# Mutating a nanobody against desulfoferrodoxin

The target is desulfoferrodoxin from Eubacteriales: MMSESRFYICEKCGNVVGMIHDAGVPLKCCGTEMKHLAPQSCDESYEKHIPIVNYDGERVRVSVGNILHPMTDKHNISWIYLQTDRGGQRKCLEQGGKPVATFSLIDEKPLSVYAFCSNHGIWKTDVN

The starting nanobody, numbered sequentially along its chain: EVQLVESGGGLVQAGGSLRLSCVASGIGFDLFHMAWYRQPPGNERDWVATINPLFIYYADSVKGRFTVSRDNAKNTLYLQMNSLEPEDTATYYCWDLFDDIWGQGTLVTVSS

A model of the two together, with the target as the first chain:
Amino acid sequence: MMSESRFYICEKCGNVVGMIHDAGVPLKCCGTEMKHLAPQSCDESYEKHIPIVNYDGERVRVSVGNILHPMTDKHNISWIYLQTDRGGQRKCLEQGGKPVATFSLIDEKPLSVYAFCSNHGIWKTDVN
Amino acid sequence: EVQLVESGGGLVQAGGSLRLSCVASGIGFDLFHMAWYRQPPGNERDWVATINPLFIYYADSVKGRFTVSRDNAKNTLYLQMNSLEPEDTATYYCWDLFDDIWGQGTLVTVSS
Repeated sequence: MMSESRFYICEKCGNVVGMIHDAGVPLKCCGTEMKHLAPQSCDESYEKHIPIVNYDGERVRVSVGNILHPMTDKHNISWIYLQTDRGGQRKCLEQGGKPVATFSLIDEKPLSVYAFCSNHGIWKTDVN
Repeated sequence: EVQLVESGGGLVQAGGSLRLSCVASGIGFDLFHMAWYRQPPGNERDWVATINPLFIYYADSVKGRFTVSRDNAKNTLYLQMNSLEPEDTATYYCWDLFDDIWGQGTLVTVSS
């Protein structure tokens, strides 16, 4: 519960924020309450957006999509986020690169990986 | 320092079988998101199959005839090719999709 990241988006301007500490007051942007950015669970585009994860005890390697997701300026994976039992790591991805990331862990256990698509929302895989 | 080396190619009669191997070497290297591609003479590389922790996918042209497998203890990726046809003639490559590393290829020639 405390270890799960919560992300929010402004539907007007597209700002995305992550909540570090939740005091119970709604976030506002552009005059309106920000919307919880919930991981997608629909069948549409699942194979193209699923974070595929490998954990070897020291590193977490992530690739997004069964066939790698596009990385153009108009359609890309913008960042990959690793949630651990102690916090999280976020890696921003560059256009023209590959939708992959590697995370090193010290004294923490990986819990979940999130990937954010510029066009199709946020996608999540639990690490076992 | 990481290298992929394919082997097992050769000349085979139509209807025959071959098993290709792709051995990965390098300290700390583990197979993760891998693929087989092939390049027919005079043509571009074509996707054959992909294997990762969640899925194994095949191109329509090889479904039911080709099987990908891996042996993690040996860091080896395999491609079992059955019911080969002359159209399968190509240089076959393995690709480490995550690290963007290609092997040198192994030639398969299927005679009619």

All structures and outcomes here are computed predictions, not measurements.

## Step 1: Asp30→Thr, Phe32→Met and Phe98→Met

For binding to the target, is this variant an upgrade or a downgrade?

Prediction: A downgrade, so the starting design remains the current lead. Originally, the binder's Asp30 (CDR1) makes a backbone hydrogen bond to target Arg61. Its Phe32 (CDR1) and Phe98 (CDR3) cover target strands around Arg61 and Val62. The variant cannot be placed reliably on the target. Flexible methionines may be poor substitutes for flat rings, but no single mutation can be blamed.

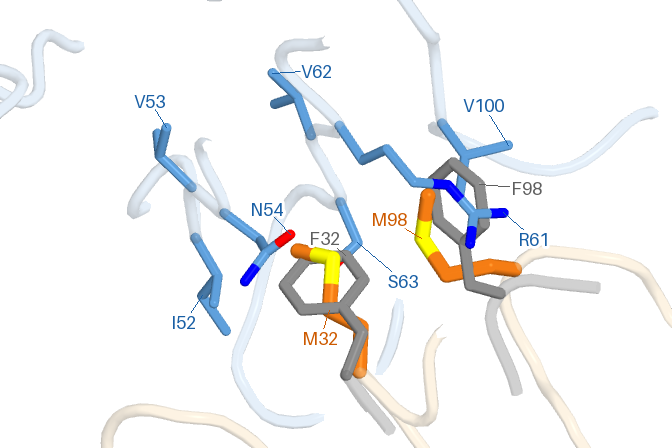
Phe32→Met and Phe98→Met near target Ile52, Arg61, Val62 and Val100, with old side chains gray, new ones orange and target residues blue. Each close-up shows one of several predicted models, with close polar atoms joined by dashes; some don't hold up in repeat predictions, and the text doesn't count them.

## Step 2: Leu54→Met, Tyr57→Gly and Asp100→Tyr

Is this combination affinity-enhancing, affinity-reducing or affinity-neutral?

Prediction: Affinity-enhancing, and all three mutations are carried forward. In CDR2, Leu54 touches target Ile52, while the longer Met54 also reaches Thr125. Gly57 gives up the tyrosine's contacts with target Glu47 and Asn66. In CDR3, Asp100 only grazes target Lys98, whereas Tyr100 lies against Leu68, Lys98 and Pro99, whose hydrocarbon surfaces suit a ring. The binder's Asp30 also gains a salt bridge to target Arg61. This step cannot apportion the credit.

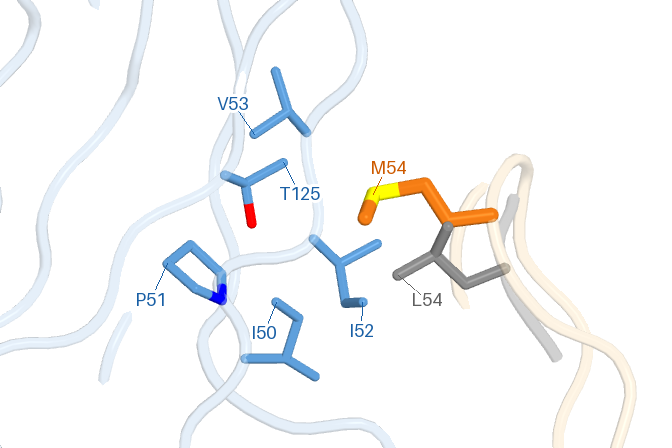
Leu54→Met beside target Ile50, Pro51, Ile52, Val53 and Thr125.

## Step 3: Asp30→Ala

Does Asp30→Ala strengthen or weaken the complex?

Prediction: It weakens it, and Asp30 stays. Alanine still touches target Arg61 but cannot form the aspartate's salt bridge. Losing that charge pairing probably costs more than the binder's Phe32 recovers by settling against target Ile52.

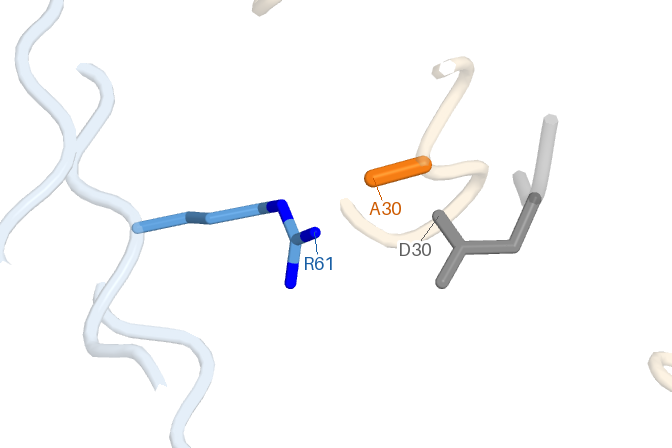
Asp30→Ala beside target Arg61.

## Step 4: Leu97→Ala

What happens to binding in the Leu97→Ala variant?

Prediction: It likely goes up, making this the current lead. The CDR3 leucine rests on target Ile67, while alanine only brushes Ser63 and Val100. The binder's Phe98 gains contact with target Ile52, though its His33 loses a hydrogen bond to Ser63. A smaller residue may let the loop settle better, but the contacts alone do not explain the gain.

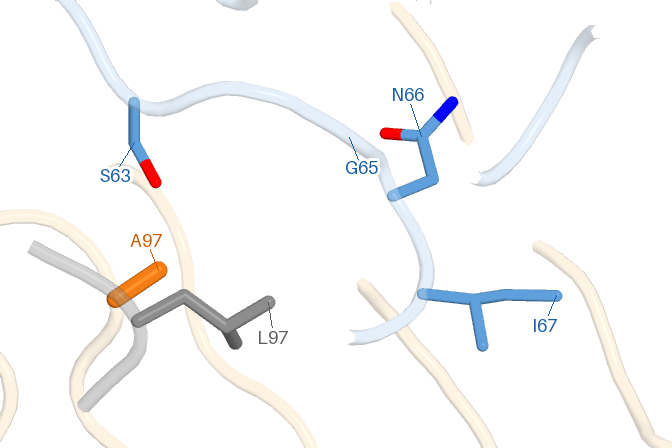
Leu97→Ala near target Ser63, Gly65, Asn66 and Ile67.

## Step 5: Asp99→Gln

Is the Asp99→Gln variant an upgrade or a downgrade for binding?

Prediction: An upgrade, and Gln99 joins the current lead. Both side chains at this CDR3 position hardly touch target Lys98, so the effect is probably indirect. The binder's His33 now hydrogen-bonds to target Ser63 and the Gly65 backbone, and its Phe32 meets Arg61. Meanwhile, its Phe98 leaves target Ile52 and Asn54, and its Tyr100 leaves Leu68. Removing the charge may shift the loops into a better overall fit.

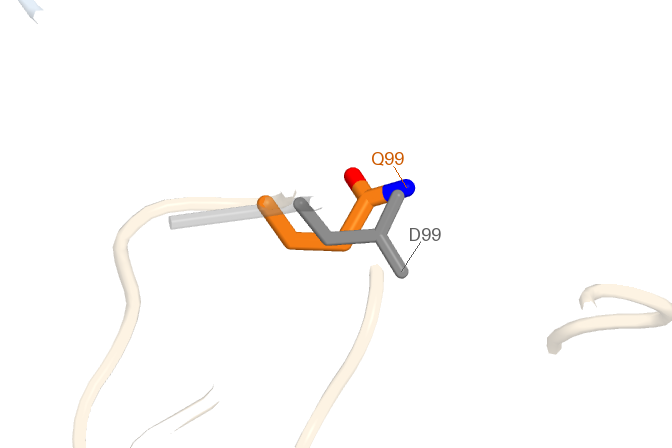
Asp99→Gln, with no target residue close enough to be drawn.

## Step 6: Tyr100→Arg

Which describes Tyr100→Arg: affinity-enhancing, affinity-reducing or affinity-neutral?

Prediction: Strongly affinity-reducing, so Tyr100 is kept. The tyrosine lies against target Lys98 and Pro99, whereas the arginine variant has no dependable bound arrangement. Arginine removes the aromatic ring and would put positive charge near a lysine, and either could contribute.

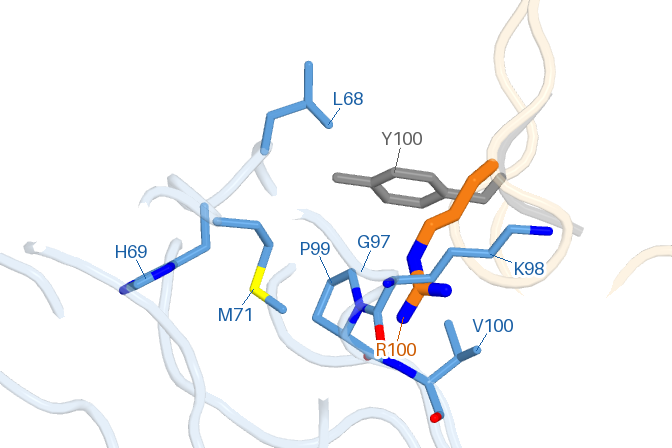
Tyr100→Arg, overlaid on the current lead's pose, near target Leu68, His69, Met71, Lys98 and Pro99.

## Step 7: Phe98→Pro

Does Phe98→Pro make the complex stronger or weaker?

Prediction: Much weaker, and the current lead stands. The binder's Phe98 covers target Arg61, Val62 and Val100, while proline just skims Ser63 and Val100. The small ring probably leaves this patch uncovered and may also constrain CDR3. Renewed contact between the binder's Tyr100 and target Leu68 does not compensate.

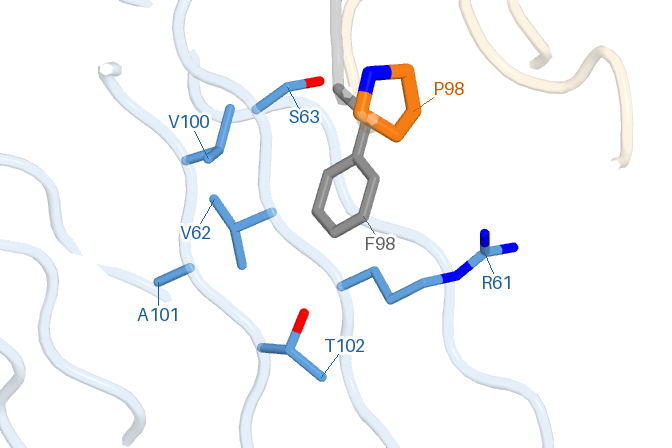
Phe98→Pro near target Arg61, Val62, Ser63 and Val100.

## Step 8: Thr50→Ile

What happens to binding with Thr50→Ile?

Prediction: It likely drops sharply, so Thr50 stays. This CDR2 threonine touches target Asn66 and hydrogen-bonds to its backbone. Isoleucine keeps the touch but has no hydroxyl for the bond. The binder's framework also loses contacts, as Tyr37 parts from target Leu68 and Trp47 from target Ile67. A small polar side chain seems to help seat the binder on this loop.

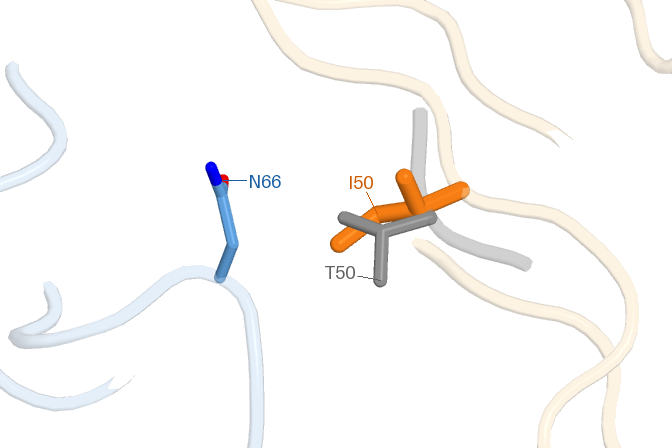
Thr50→Ile beside target Asn66.

## Step 9: Phe29→Tyr

For binding, is Phe29→Tyr an upgrade or a downgrade?

Prediction: Neither; it is a sideways move, and Phe29 is retained. Neither ring at this CDR1 position makes lasting contact with the target, so the added hydroxyl apparently has little to act on. The binder's Phe32 picks up target Ile52 and Val53, without a clear benefit.

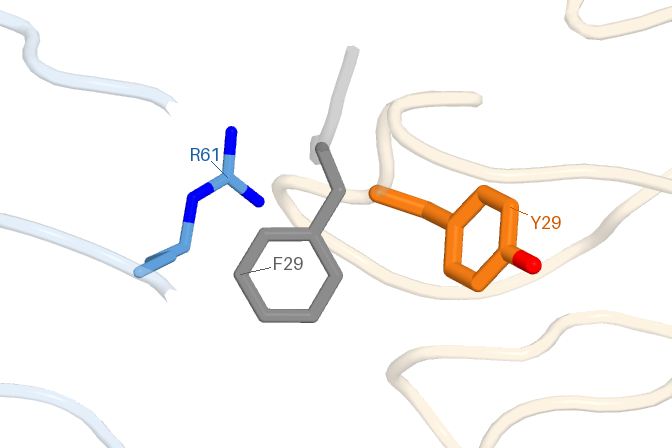
Phe29→Tyr near target Arg61.

## Step 10: Thr50→Leu

Does Thr50→Leu count as affinity-enhancing, affinity-reducing or affinity-neutral?

Prediction: Affinity-reducing, leaving the current lead unchanged. Like isoleucine, leucine touches target Asn66 but cannot supply the threonine's hydrogen bond. The binder also loses the Asp30 salt bridge and the bonds from His33 and Tyr37 to the target backbone. Both replacements suggest that a hydroxyl serves better here than hydrophobic bulk, although leucine costs less.

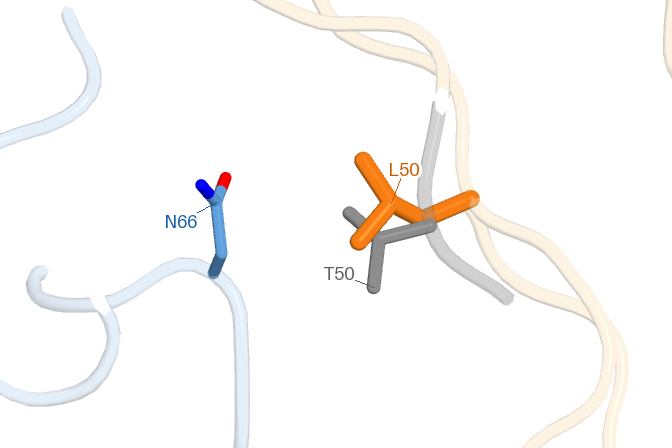
Thr50→Leu beside target Asn66.

## Step 11: Met54→Arg, Ala97→Leu and Tyr100→Asp

Do these mutations together strengthen or weaken the complex?

Prediction: They weaken it greatly, and none is kept. In the current lead, Met54 rests on target Ile52, Val53 and Thr125, Ala97 makes only glancing contact, and Tyr100 covers target Lys98 and Pro99. The variant finds no convincing placement. It puts charge at a largely nonpolar patch and reverses two earlier mutations, so the causes cannot be separated.

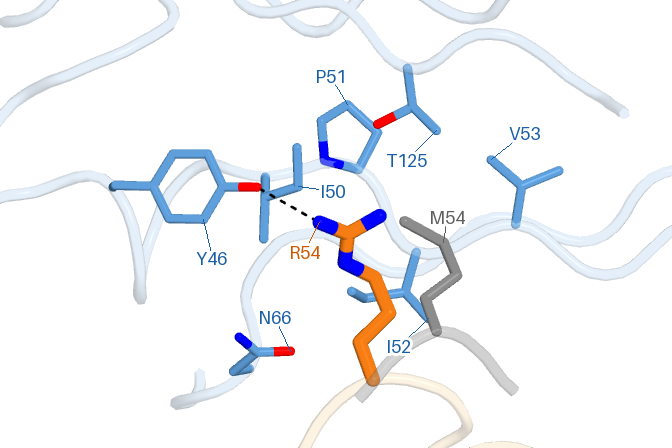
Met54→Arg near target Ile50, Ile52, Val53 and Thr125.

## Step 12: Phe55→Arg

How does binding respond to Phe55→Arg?

Prediction: It likely goes down, so Phe55 remains. The CDR2 ring lies against target Glu47 and Asn66. Arginine keeps the Asn66 contact and forms a salt bridge with Glu47, while the binder's His33 loses its bond to the target's Gly65 backbone. A salt bridge must compete with water, and this one may be worth less than the ring's broad contact.

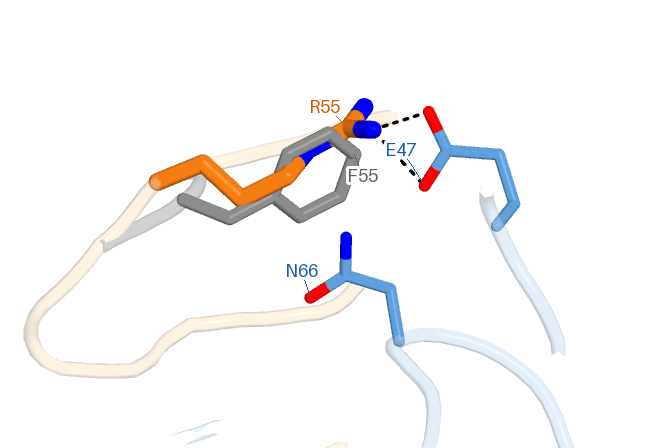
Phe55→Arg beside target Glu47 and Asn66.

## Step 13: Tyr100→Asp

Is Tyr100→Asp on its own an upgrade or a downgrade for binding?

Prediction: A large downgrade, and Tyr100 stays. Aspartate touches target Lys98 without forming a salt bridge, and it loses Pro99. The binder's His33 and Tyr37 also lose their bonds to the target backbone. Since both charges fare badly, the ring's packing probably matters more than charge pairing. This also suggests that Tyr100 contributed to the gain in step 2.

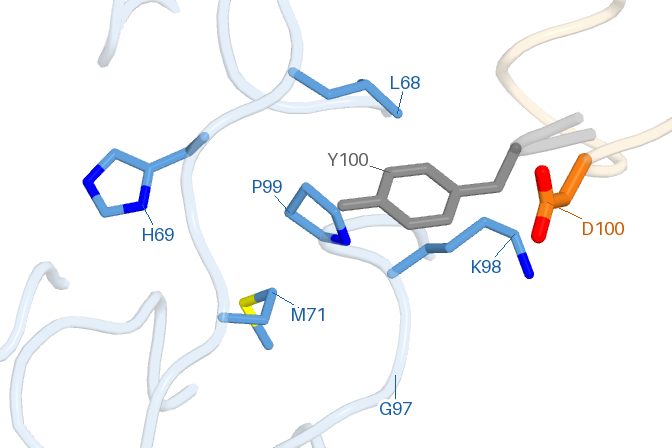
Tyr100→Asp near target Leu68, His69, Met71, Lys98 and Pro99.

## Step 14: Phe55→Asn

Is Phe55→Asn affinity-enhancing, affinity-reducing or affinity-neutral?

Prediction: Affinity-reducing, so the current lead holds. Asparagine hydrogen-bonds to target Asn66 but gives up the ring's packing against Glu47 and Asn66. As with arginine, a new polar interaction seems not to repay the loss of a flat aromatic face.

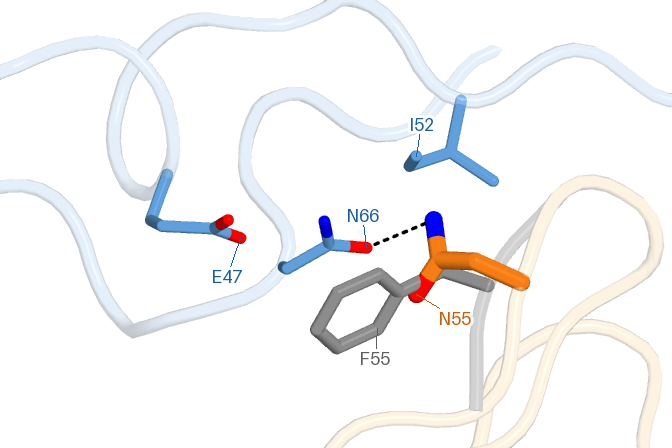
Phe55→Asn near target Glu47, Ile52 and Asn66.

## Step 15: Phe32→Gly, Phe55→Leu and Tyr100→Phe

Does this combination strengthen or weaken the complex?

Prediction: It weakens it substantially and is not carried forward. Gly32 loses the ring's contacts with target Asn54 and Arg61, and Leu55 keeps target Asn66 but loses Glu47. Phe100 still covers target Lys98 and Pro99 and adds Leu68. The lost rings at binder positions 32 and 55 are plausible causes, but no mutation is isolated, and the value of the Tyr100 hydroxyl remains unknown.

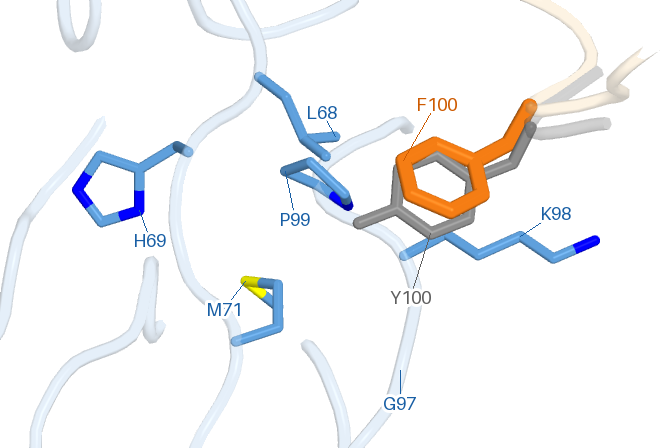
Tyr100→Phe near target Leu68, His69, Met71, Lys98 and Pro99.

## Step 16: Phe98→Ile

What becomes of binding in the Phe98→Ile variant?

Prediction: It likely falls steeply, and Phe98 is kept. Isoleucine only grazes target Val62, Ser63 and Val100, where phenylalanine sits firmly on Arg61, Val62 and Val100. Hydrophobicity alone appears insufficient. Together with the proline and methionine variants, this points to a need for the ring's reach and flat shape.

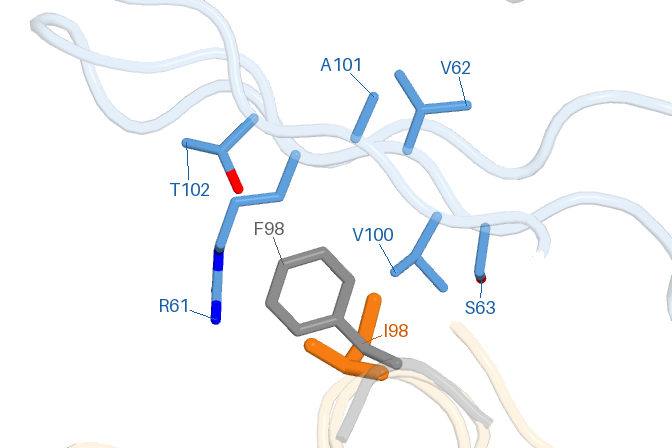
Phe98→Ile near target Arg61, Val62, Ser63 and Val100.

## What the predictions favor against this target

The best design overall comes from step 5 and carries Leu54→Met, Tyr57→Gly, Leu97→Ala, Asp99→Gln and Asp100→Tyr. It is predicted to bind far better than the starting nanobody, with a confidently modelled interface.

Its sequence: EVQLVESGGGLVQAGGSLRLSCVASGIGFDLFHMAWYRQPPGNERDWVATINPMFIGYADSVKGRFTVSRDNAKNTLYLQMNSLEPEDTATYYCWDAFQYIWGQGTLVTVSS

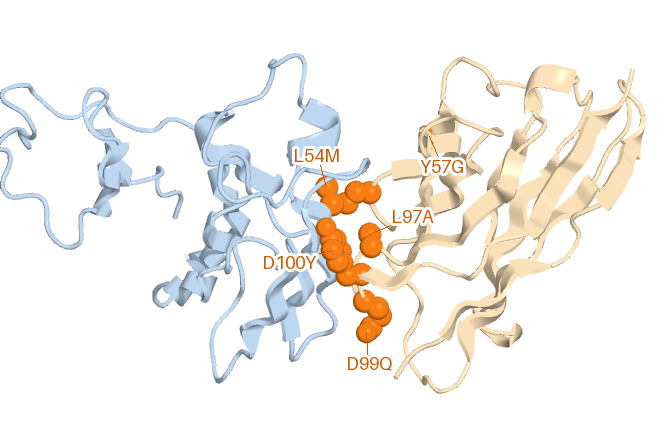
The final complex, with the target pale blue, the binder pale orange and side chains that differ from the start as orange spheres.

The predictions favor aromatic rings at binder position 98, over target Arg61, Val62 and Val100, and at position 100, against target Lys98 and Pro99. A ring is also preferred at 55, against target Glu47 and Asn66. The binder's Phe32 on target Asn54 and Arg61 and its Met54 on target Ile52, Val53 and Thr125 add packing, though neither is tested alone.

The favored polar anchors are an acid at binder position 30, paired with target Arg61, and a small hydroxyl side chain at 50, bonded to the target's Asn66 backbone. The binder's His33, Tyr37 and Asn52 add modelled hydrogen bonds along the target from Ser63 to Leu68, and its Trp47, Trp95 and Trp102 cover target Ile67 and Leu68. At the edge of the contact, small Ala97 and neutral Gln99 are preferred in the binder, probably for indirect reasons.

The predictions argue against either charge at binder position 100, nonaromatic replacements at 98, hydrophobic bulk at 50, removing the acid at 30, and trading the ring at 55 for a salt bridge or hydrogen bond.